Scientist: How does an antibody grip a helical surface where greasy side chains lie among lysines and glutamates? The target is an Hpt domain-containing protein from an unclassified Lutibacter.

Target: MDLTPNSNLPQDELYDLKLINQMCRGNQEQVVKIVNVFVEEITQSIEEIKAAFSEKDFSALKKLTHKIKPTLTYFGAPQAQQKLLLIDTLLLQNFEIKELEVELTKFISLSEEVIEKLKNDFNINK

Starting antibody Fv: VH: EVQLVESGAEVKKPGSSVKVSCKASGGSFSNSVITWVRQAPGQGLEWVGGFIIIVGIPNYAQKFQGRVTITADESTSTAYMELTSLTSEDTAVYYCARGYFPDQTILYPWGQGTLVTVSS VL: DIQLTQSPSSLSASVGDRVTITCQASQDVFFFLNWYQQKPGKAPNLLIYDADVLETGVPSRFRGSGSGTDFTFTISSLQPEDIATYYCQQSFLYRATFGQGTRLEIK

Predicted starting complex, target first:
Amino acid sequence: MDLTPNSNLPQDELYDLKLINQMCRGNQEQVVKIVNVFVEEITQSIEEIKAAFSEKDFSALKKLTHKIKPTLTYFGAPQAQQKLLLIDTLLLQNFEIKELEVELTKFISLSEEVIEKLKNDFNINK
Amino acid sequence: EVQLVESGAEVKKPGSSVKVSCKASGGSFSNSVITWVRQAPGQGLEWVGGFIIIVGIPNYAQKFQGRVTITADESTSTAYMELTSLTSEDTAVYYCARGYFPDQTILYPWGQGTLVTVSS
Amino acid sequence: DIQLTQSPSSLSASVGDRVTITCQASQDVFFFLNWYQQKPGKAPNLLIYDADVLETGVPSRFRGSGSGTDFTFTISSLQPEDIATYYCQQSFLYRATFGQGTRLEIK
């Protein structure tokens, strides 16, 4: 089940809107509104994460990874969630910047893949 | 810095209704989840309901479903909680608190609280 | 609605003691659990969010842990100013259920 980023992912394993559907009590208009807001917030957070890493502002990076964590939970995106957990763990240790960069790149790629899938499935054109 | 200022204390008769306001200043109102929590004298905190501003979704505790309405006016950055069919058990301090959407896990800041007293 | 049960309801401890409060949720709330301190006549103050993240400016003697349904709040070395009532609060699905509270007194 834990497929690599390059796998032919089943659609329900890339993201899962079960929790968002619960929140909206089956109201599809509300689901679409929330998905749009979450996609925008993740997109912006990814840019801030890239900037924080580029500036070697690891305190800001730690705050950003905590900020995005709820949204990834609501999207049911286990691959991205796993990478975020690994990055959070690295930031608590005496990490090597190259190791952090590798994992951050994988996380960004997975997150962007989730966002693209959501944009296609919900016809979000930004 | 965000501040929340609530309307003044109210004394109500059983069977009537009350509407408490919560005006936000500073920060962005649209990314808020305005949350209403009450505390009866000597008792714990009890969630009444909330409102996710940007998507317009109200959430109510089951205990208050059908008696409470939470609304927001973005043009004035003000949220409202209306509670109907009041009984003496509704006597409490009513707080508004700000949560964030989608970062919904924090209730900070809190308003100063509005004492609502229901007595015959 | 999700119910949160705190244990104990009250406790008395000495300065320097380790204090532990637990919070059990009636269903899975993932990491969406916060801890608040409330002193008489004041609104609650956030101490810990997302189960284990210490809010800015909160002393490091406060700590949270847990996930799912079982959560723990610890004060590693109790100080006189820690006299308060402590609440857990879940925020899963943008709801805000509170535990019944734990009254902490110092001997």
């Amino acid at each position: 089940m834990d497929l690599t980023p390059n796998s032919n992912l089943p659609q329900d394993e890339l993201y899962d809107l079960k929790l968002i559907n619960q929140m909206c009590r089956g109201n599809q208009e509300q689901v679409v509104k929330i998905v749009n807001v979450f996609v925008e917030e993740i997109t912006q957070s990814i840019e801030e994460i890239k900037a924080a890493f580029s500036e070697k502002d690891f305190s800001a990076l730690k705050k950003l990874t905590h900020k995005i964590k709820p949204t990834l939970t609501y999207f049911g995106a286990p691959q991205a969630q796993q990478k975020l957990l690994l990055i959070d763990t690295l930031l608590l240790q005496n990490f090597e910047i190259k190791e952090l960069e590798v994992e951050l790149t994988k996380f960004i790629s997975l997150s962007e893949e989730v966002i693209e899938k959501l944009k296609n499935d919900f016809n979000i054109n930004k | 810095e965000v501040q929340l200022v609530e309307s003044g204390a109210e004394v109500k008769k059983p069977g009537s209704s009350v509407k408490v306001s919560c005006k936000a200043s500073g920060g962005s109102f649209s990314n808020s989840v305005i949350t209403w929590v009450r505390q009866a004298p000597g008792q714990g905190l009890e969630w009444v309901g909330g409102f996710i501003i940007i998507v317009g979704i109200p959430n109510y505790a089951q205990k208050f479903q059908g008696r409470v309405t939470i609304t927001a006016d973005e043009s004035t950055s003000t949220a409202y909680m209306e509670l109907t069919s009041l009984t003496s058990e509704d006597t409490a301090v009513y707080y508004c608190a700000r949560g964030y959407f989608p970062d919904q896990t924090i209730l900070y800041p809190w308003g100063q609280g509005t004492l609502v007293t229901v007595s015959s | 609605d999700i119910q949160l049960t705190q244990s104990p309801s009250s406790l008395s401890a000495s300065v320097g003691d380790r204090v532990t409060i637990t919070c059990q949720a009636s269903q899975d709330v993932f990491f969406f659990l916060n801890w608040y301190q409330q002193k008489p006549g004041k609104a609650p103050n956030l101490l810990i969010y997302d189960a284990d993240v210490l809010e800015t400016g909160v002393p490091s003697r406060f700590r949270g842990s847990g996930s799912g349904t079982d959560f723990t709040f610890t004060i590693s070395s109790l100080q006189p100013e820690d006299i308060a009532t402590y609440y857990c609060q879940q925020s899963f699905l943008y709801r805000a259920t509170f535990g019944q509270g734990t009254r902490l007194e110092i001997k």

Colleague: It must cover nonpolar patches without stranding charges. Every structure and binding outcome here is computed, not measured. Numbering runs sequentially along each chain; binder residues are marked heavy or light, and unmarked ones are the target's.

Scientist: What about heavy V55H + heavy I57Y + light Y94M? The originals touch Lys33/Ile34, Gln30/Ile34 and Met23/Tyr74, respectively.

Colleague: This mutant is predicted to bind far worse than the start, our incumbent. Heavy Tyr57 hydrogen-bonds to Met23's backbone, but both heavy replacements leave Ile34, and light Met94 misses Tyr74. Lost nonpolar cover probably outweighs the bond.

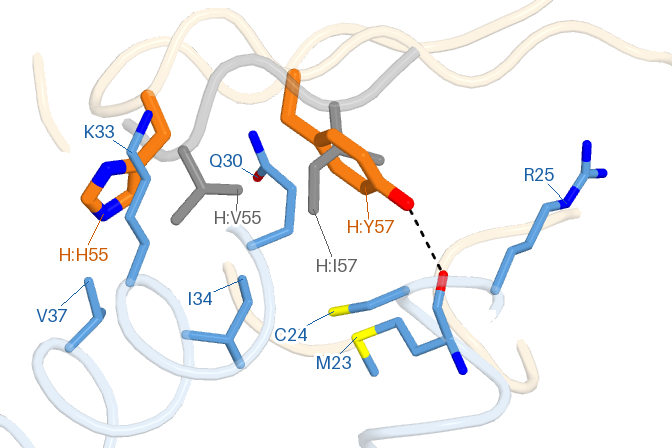
Heavy I57Y + heavy V55H near Met23 and Ile34, with old side chains gray, new ones orange and target residues blue. The close-ups each come from a single predicted structure, whose polar contacts are dashed; the text goes by what most predictions agree on, which may be fewer bonds.

Scientist: And heavy I54V + heavy D103Y + light F32Y, where the originals meet Val37, Lys67 and Pro70/Thr73/Tyr74?

Colleague: Predicted binding is far worse. Heavy Tyr103 keeps Lys67, but the shorter heavy Val54 loses Val37, and light Tyr32 retains only Pro70. Its hydroxyl may fit poorly there.

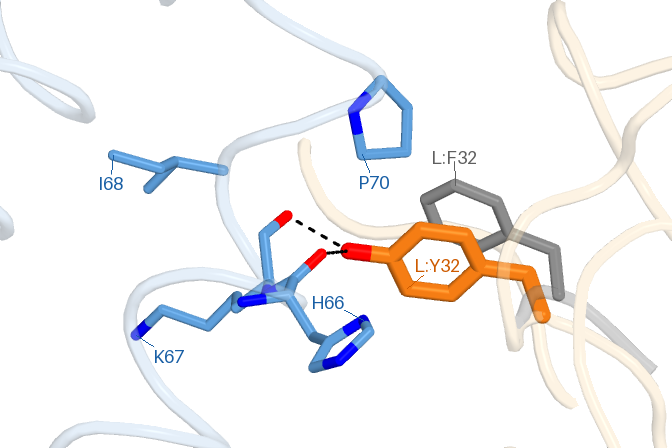
Light F32Y near Lys67 and Pro70, with the old binder overlaid on the new pose.

Scientist: Heavy P102E + light F31Q? The proline rests against Phe38/Glu41, the phenylalanine against Lys69/Pro70/Thr73.

Colleague: The mutant is predicted to bind much worse. Heavy Glu102 reaches Lys67 but leaves Phe38 and sits beside Glu41, possibly repelling it. Light Gln31 merely grazes Lys69.

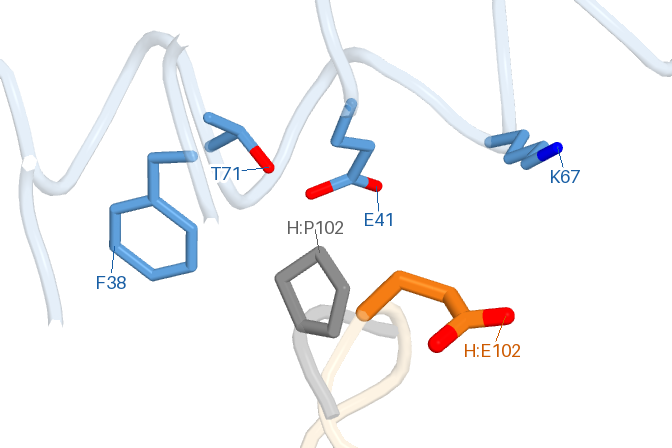
Heavy P102E among Phe38, Glu41 and Lys67.

Scientist: Consider heavy I57V + heavy F101A + heavy D103Y, at contacts with Gln30/Ile34, Ile34/Val37/Phe38 and Lys67.

Colleague: It is predicted to bind far worse. Heavy Tyr103 hydrogen-bonds to Glu41 and Tyr74, but heavy Ala101 loses contact and heavy Val57 hardly reaches Gln30. Shrinking both likely uncovers the hydrophobic patch.

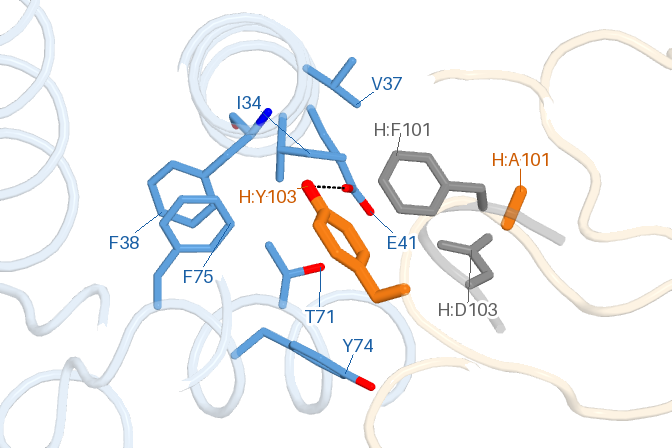
Heavy D103Y + heavy F101A near Phe38, Glu41 and Tyr74, with the old binder overlaid on the new pose.

Scientist: Light V53N + light L93W? The valine touches His66; the leucine touches Leu19/Gln22/Met23/Tyr74, its backbone hydrogen-bonding to Tyr74.

Colleague: Expect far worse binding. Light Trp93 keeps that bond but loses Gln22, and light Asn53 only brushes His66. Contacts elsewhere vanish too, so the bulky ring may shift the fit.

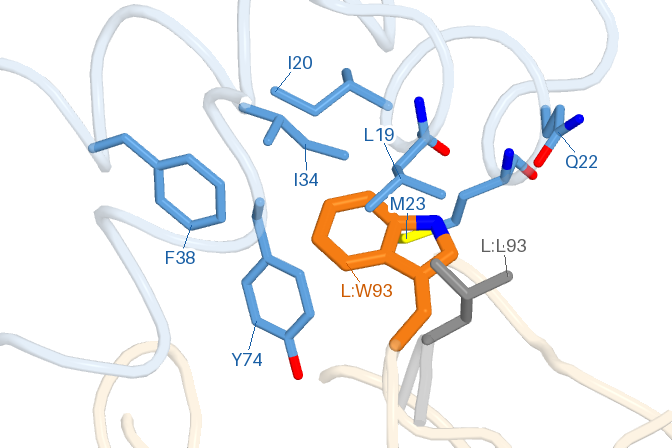
Light L93W beside Leu19, Met23 and Tyr74.

Scientist: How about heavy V55I + light F92L, replacing the partners of Lys33/Ile34 and Leu19/Tyr74?

Colleague: Predicted binding is about the same, so the incumbent stays. Heavy Ile55, still branched and nonpolar, keeps both neighbours. Light Leu92 largely lets go, suggesting the ring is not essential.

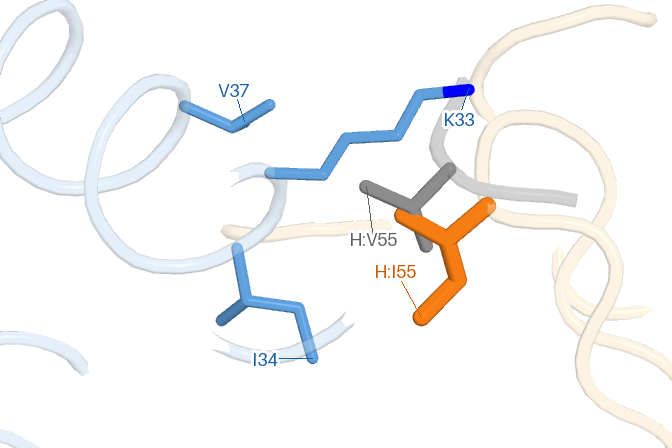
Heavy V55I beside Lys33 and Ile34.

Scientist: Then heavy V55T + light F31I + light Y94H? The originals cover Lys33/Ile34, Lys69/Pro70/Thr73 and Met23/Tyr74.

Colleague: That is predicted to bind far worse. The replacements keep only Ile34, Lys69 and Met23, respectively. The smaller light-chain side chains apparently cannot span the surface from Pro70 to Tyr74.

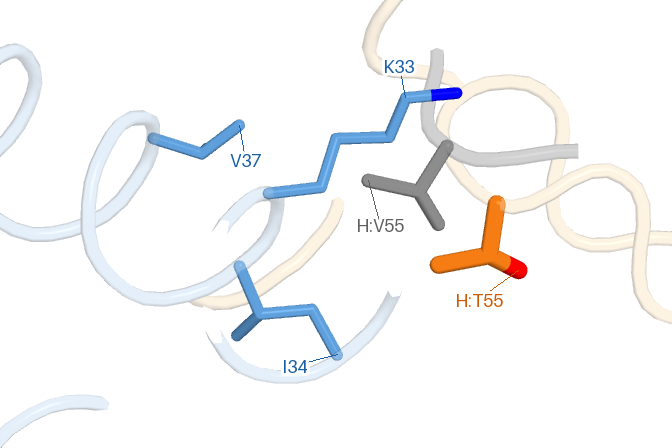
Heavy V55T near Lys33 and Ile34.

Scientist: What of heavy N31R + heavy P102L? The asparagine has no steady partner; the proline meets Phe38/Glu41.

Colleague: This mutant is predicted to bind better and becomes the incumbent. Heavy Arg31 forms salt bridges with Glu40 and Glu41. Heavy Leu102 nestles among Val37, Phe38, Tyr74 and Phe75, its backbone hydrogen-bonding to Thr71, while heavy Phe101 gives up Val37 and Phe38. Either charge pairing or hydrophobic burial could explain the gain.

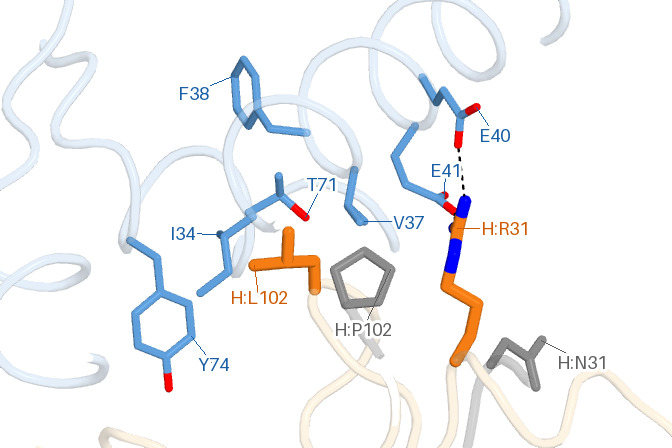
Heavy P102L + heavy N31R near Phe38, Glu40, Glu41 and Tyr74.

Scientist: On that background, light F31Y + light F92A + light Y94T? These rings meet Lys69/Pro70/Thr73, Leu19/Tyr74 and Met23/Tyr74.

Colleague: Binding is predicted to be far worse. Light Tyr31 hydrogen-bonds to Thr73 but leaves Pro70, and both small replacements disengage. The bond probably cannot repay the lost aromatic surface.

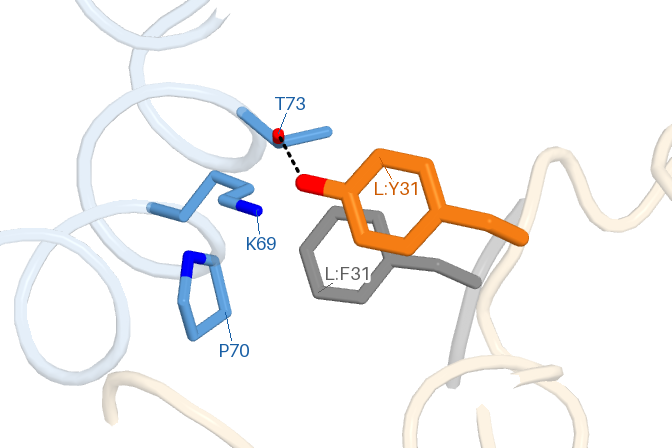
Light F31Y near Lys69, Pro70 and Thr73.

Scientist: Heavy L102V + light F31L + light L93V? The originals contact Val37/Phe38/Tyr74/Phe75, Lys69/Pro70/Thr73 and Leu19/Gln22/Tyr74.

Colleague: It is predicted to bind much worse. Heavy Val102 retreats to Phe38/Glu41, though still bonded to Thr71; light Leu31 skims Lys69; light Val93 keeps only its backbone bond. Their combined loss of reach likely hurts.

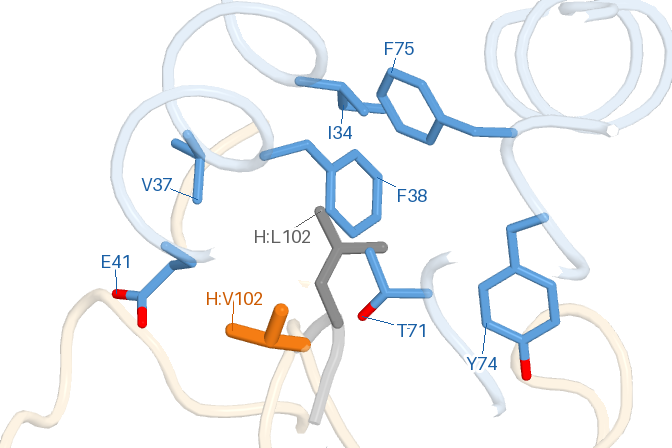
Heavy L102V near Phe38, Glu41 and Thr71.

Scientist: And heavy L102V + heavy T105Y, altering that same leucine and a threonine against Pro70?

Colleague: The prediction is essentially unchanged, and the incumbent remains. Heavy Tyr105 finds no lasting partner. Heavy Val102 again retreats, but heavy Phe101 regains Val37 and Phe38, perhaps compensating. That points toward the light replacements as the previous mutant's problem.

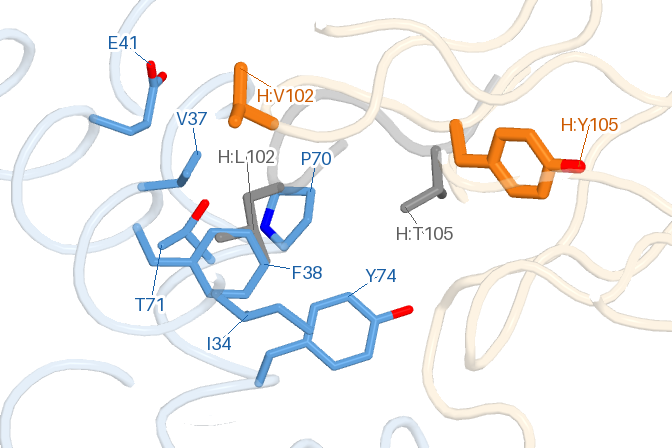
Heavy L102V + heavy T105Y near Phe38, Glu41 and Pro70.

Scientist: Heavy R31F + heavy T105V + light Y94T? The arginine touches Val37 and pairs with Glu40/Glu41; the others meet Pro70 and Met23/Tyr74.

Colleague: The mutant is predicted to bind far worse. Heavy Phe31 keeps Val37 but cannot form salt bridges, heavy Val105 leaves Pro70, and light Thr94 scarcely reaches its neighbours. Lost charge pairing and ring coverage may both contribute.

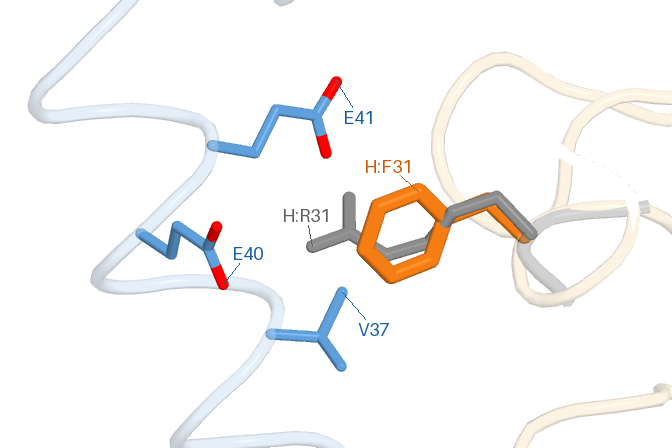
Heavy R31F near Val37, Glu40 and Glu41.

Scientist: What about heavy D103V + light Y94L, where the originals touch Lys67 and Met23/Tyr74?

Colleague: Predicted binding is worse. Heavy Val103 puts a greasy group between the charges of Glu41 and Lys67, and light Leu94 misses Tyr74. Either could be costly.

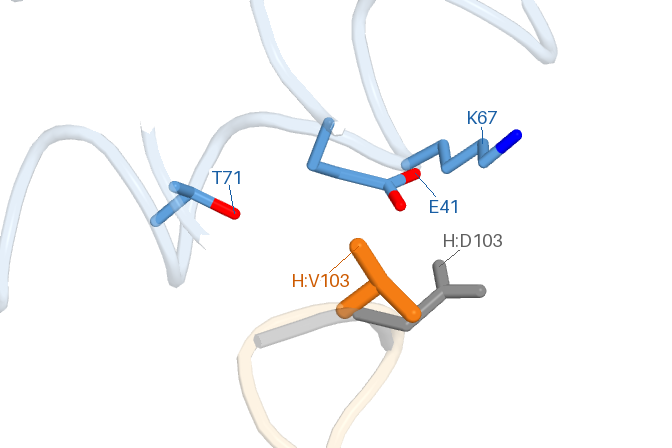
Heavy D103V between Glu41 and Lys67.

Scientist: Heavy V55Q + heavy D103H + light F31W? The valine meets Lys33/Ile34 and bonds to Gln30 through its backbone; the others contact Lys67 and Lys69/Pro70/Thr73.

Colleague: This is predicted to bind worse. Heavy Gln55 adds a hydrogen bond to Gln30 and heavy His103 keeps Lys67, but light Trp31 abandons its site for Leu85. Shape seems to matter there beyond aromaticity.

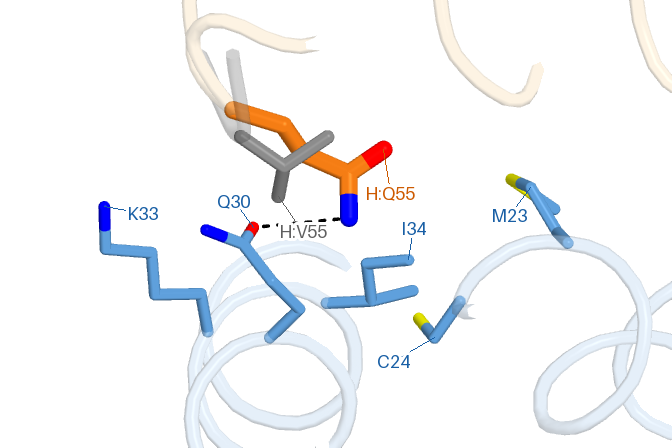
Heavy V55Q near Gln30, Lys33 and Ile34.

Scientist: And heavy F101Y + light F31I, changing rings against Met23/Ile34 and Lys69/Pro70/Thr73?

Colleague: Far worse binding is predicted. Heavy Tyr101 hydrogen-bonds to Glu41 and leaves its nonpolar partners, perhaps drawn away by its hydroxyl. Light Ile31 again holds only Lys69.

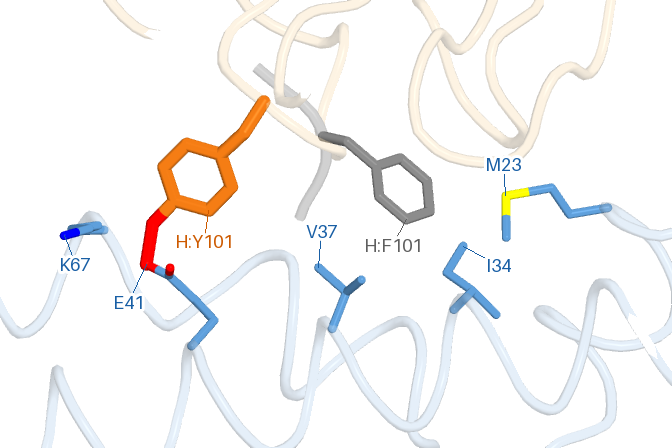
Heavy F101Y near Met23, Ile34 and Glu41.

Scientist: Light D50N + light F92P? The aspartate grazes His66; the phenylalanine meets Leu19/Tyr74.

Colleague: It is predicted to bind far worse. Light Asn50 still grazes His66, and light Pro92 only brushes Tyr74. Leucine lost similar contacts without evident cost, so these explain little; proline's backbone constraint or the lost charge might matter.

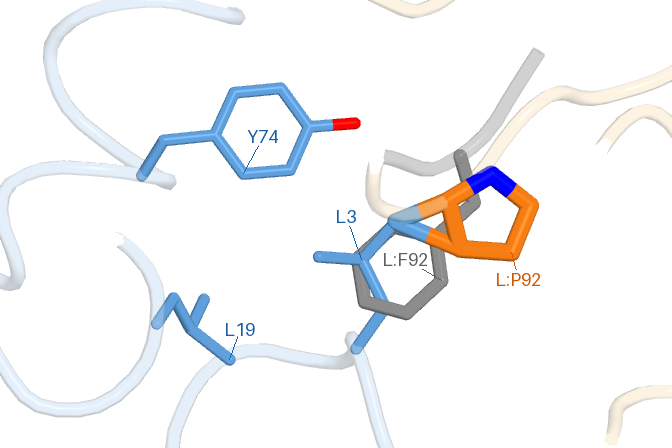
Light F92P near Leu19 and Tyr74.

Scientist: Heavy I54L + heavy D103G + light F30L? The originals touch Val37, Lys67 and, faintly, Thr73.

Colleague: This mutant is predicted to bind better and becomes the incumbent. Heavy Leu54 adds Ile34, heavy Gly103 skims Lys67/Pro70/Thr71, and light Leu30 remains peripheral. Heavy Arg31 loses Glu40 but keeps Glu41. Wider hydrophobic cover or a freer loop could help; neither is tested alone.

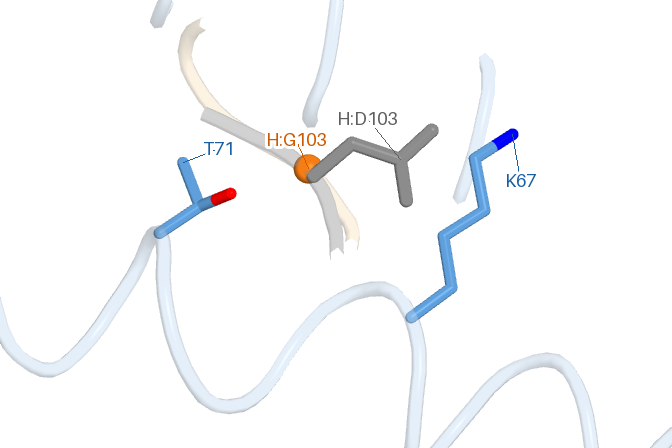
Heavy D103G near Lys67 and Thr71.

Scientist: Which design is best overall?

Colleague: That one, predicted to bind far better than the start, with a confidently modelled interface. It carries heavy N31R + heavy I54L + heavy P102L + heavy D103G + light F30L.

Final sequence: VH: EVQLVESGAEVKKPGSSVKVSCKASGGSFSRSVITWVRQAPGQGLEWVGGFIILVGIPNYAQKFQGRVTITADESTSTAYMELTSLTSEDTAVYYCARGYFLGQTILYPWGQGTLVTVSS VL: DIQLTQSPSSLSASVGDRVTITCQASQDVLFFLNWYQQKPGKAPNLLIYDADVLETGVPSRFRGSGSGTDFTFTISSLQPEDIATYYCQQSFLYRATFGQGTRLEIK

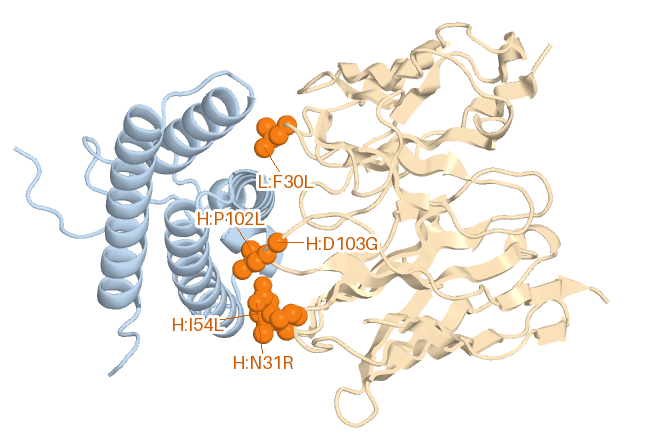
The final complex, with the target pale blue, the binder pale orange and side chains differing from the start as orange spheres.

Scientist: So what does this target want?

Colleague: The predictions favor nonpolar cover over Met23, Ile34, Val37 and Phe38, supplied by heavy Leu54, Val55, Ile57, Phe101 and Leu102. At the acidic edge they favor heavy Arg31 against Glu41, and near Lys67 a tiny heavy Gly103. From Pro70 to Tyr74 they favor the rings of light Phe31, Phe32 and Tyr94, with light Leu93 reaching Leu19 and its backbone bonding to Tyr74.

They disfavor shrinking those light-chain rings, placing acid beside Glu41, and trading hydrophobic contact for a hydrogen bond. Every mutant altering light Phe31 or light Tyr94 is predicted to bind worse, though the replacements always come in groups, so each positional preference remains an inference.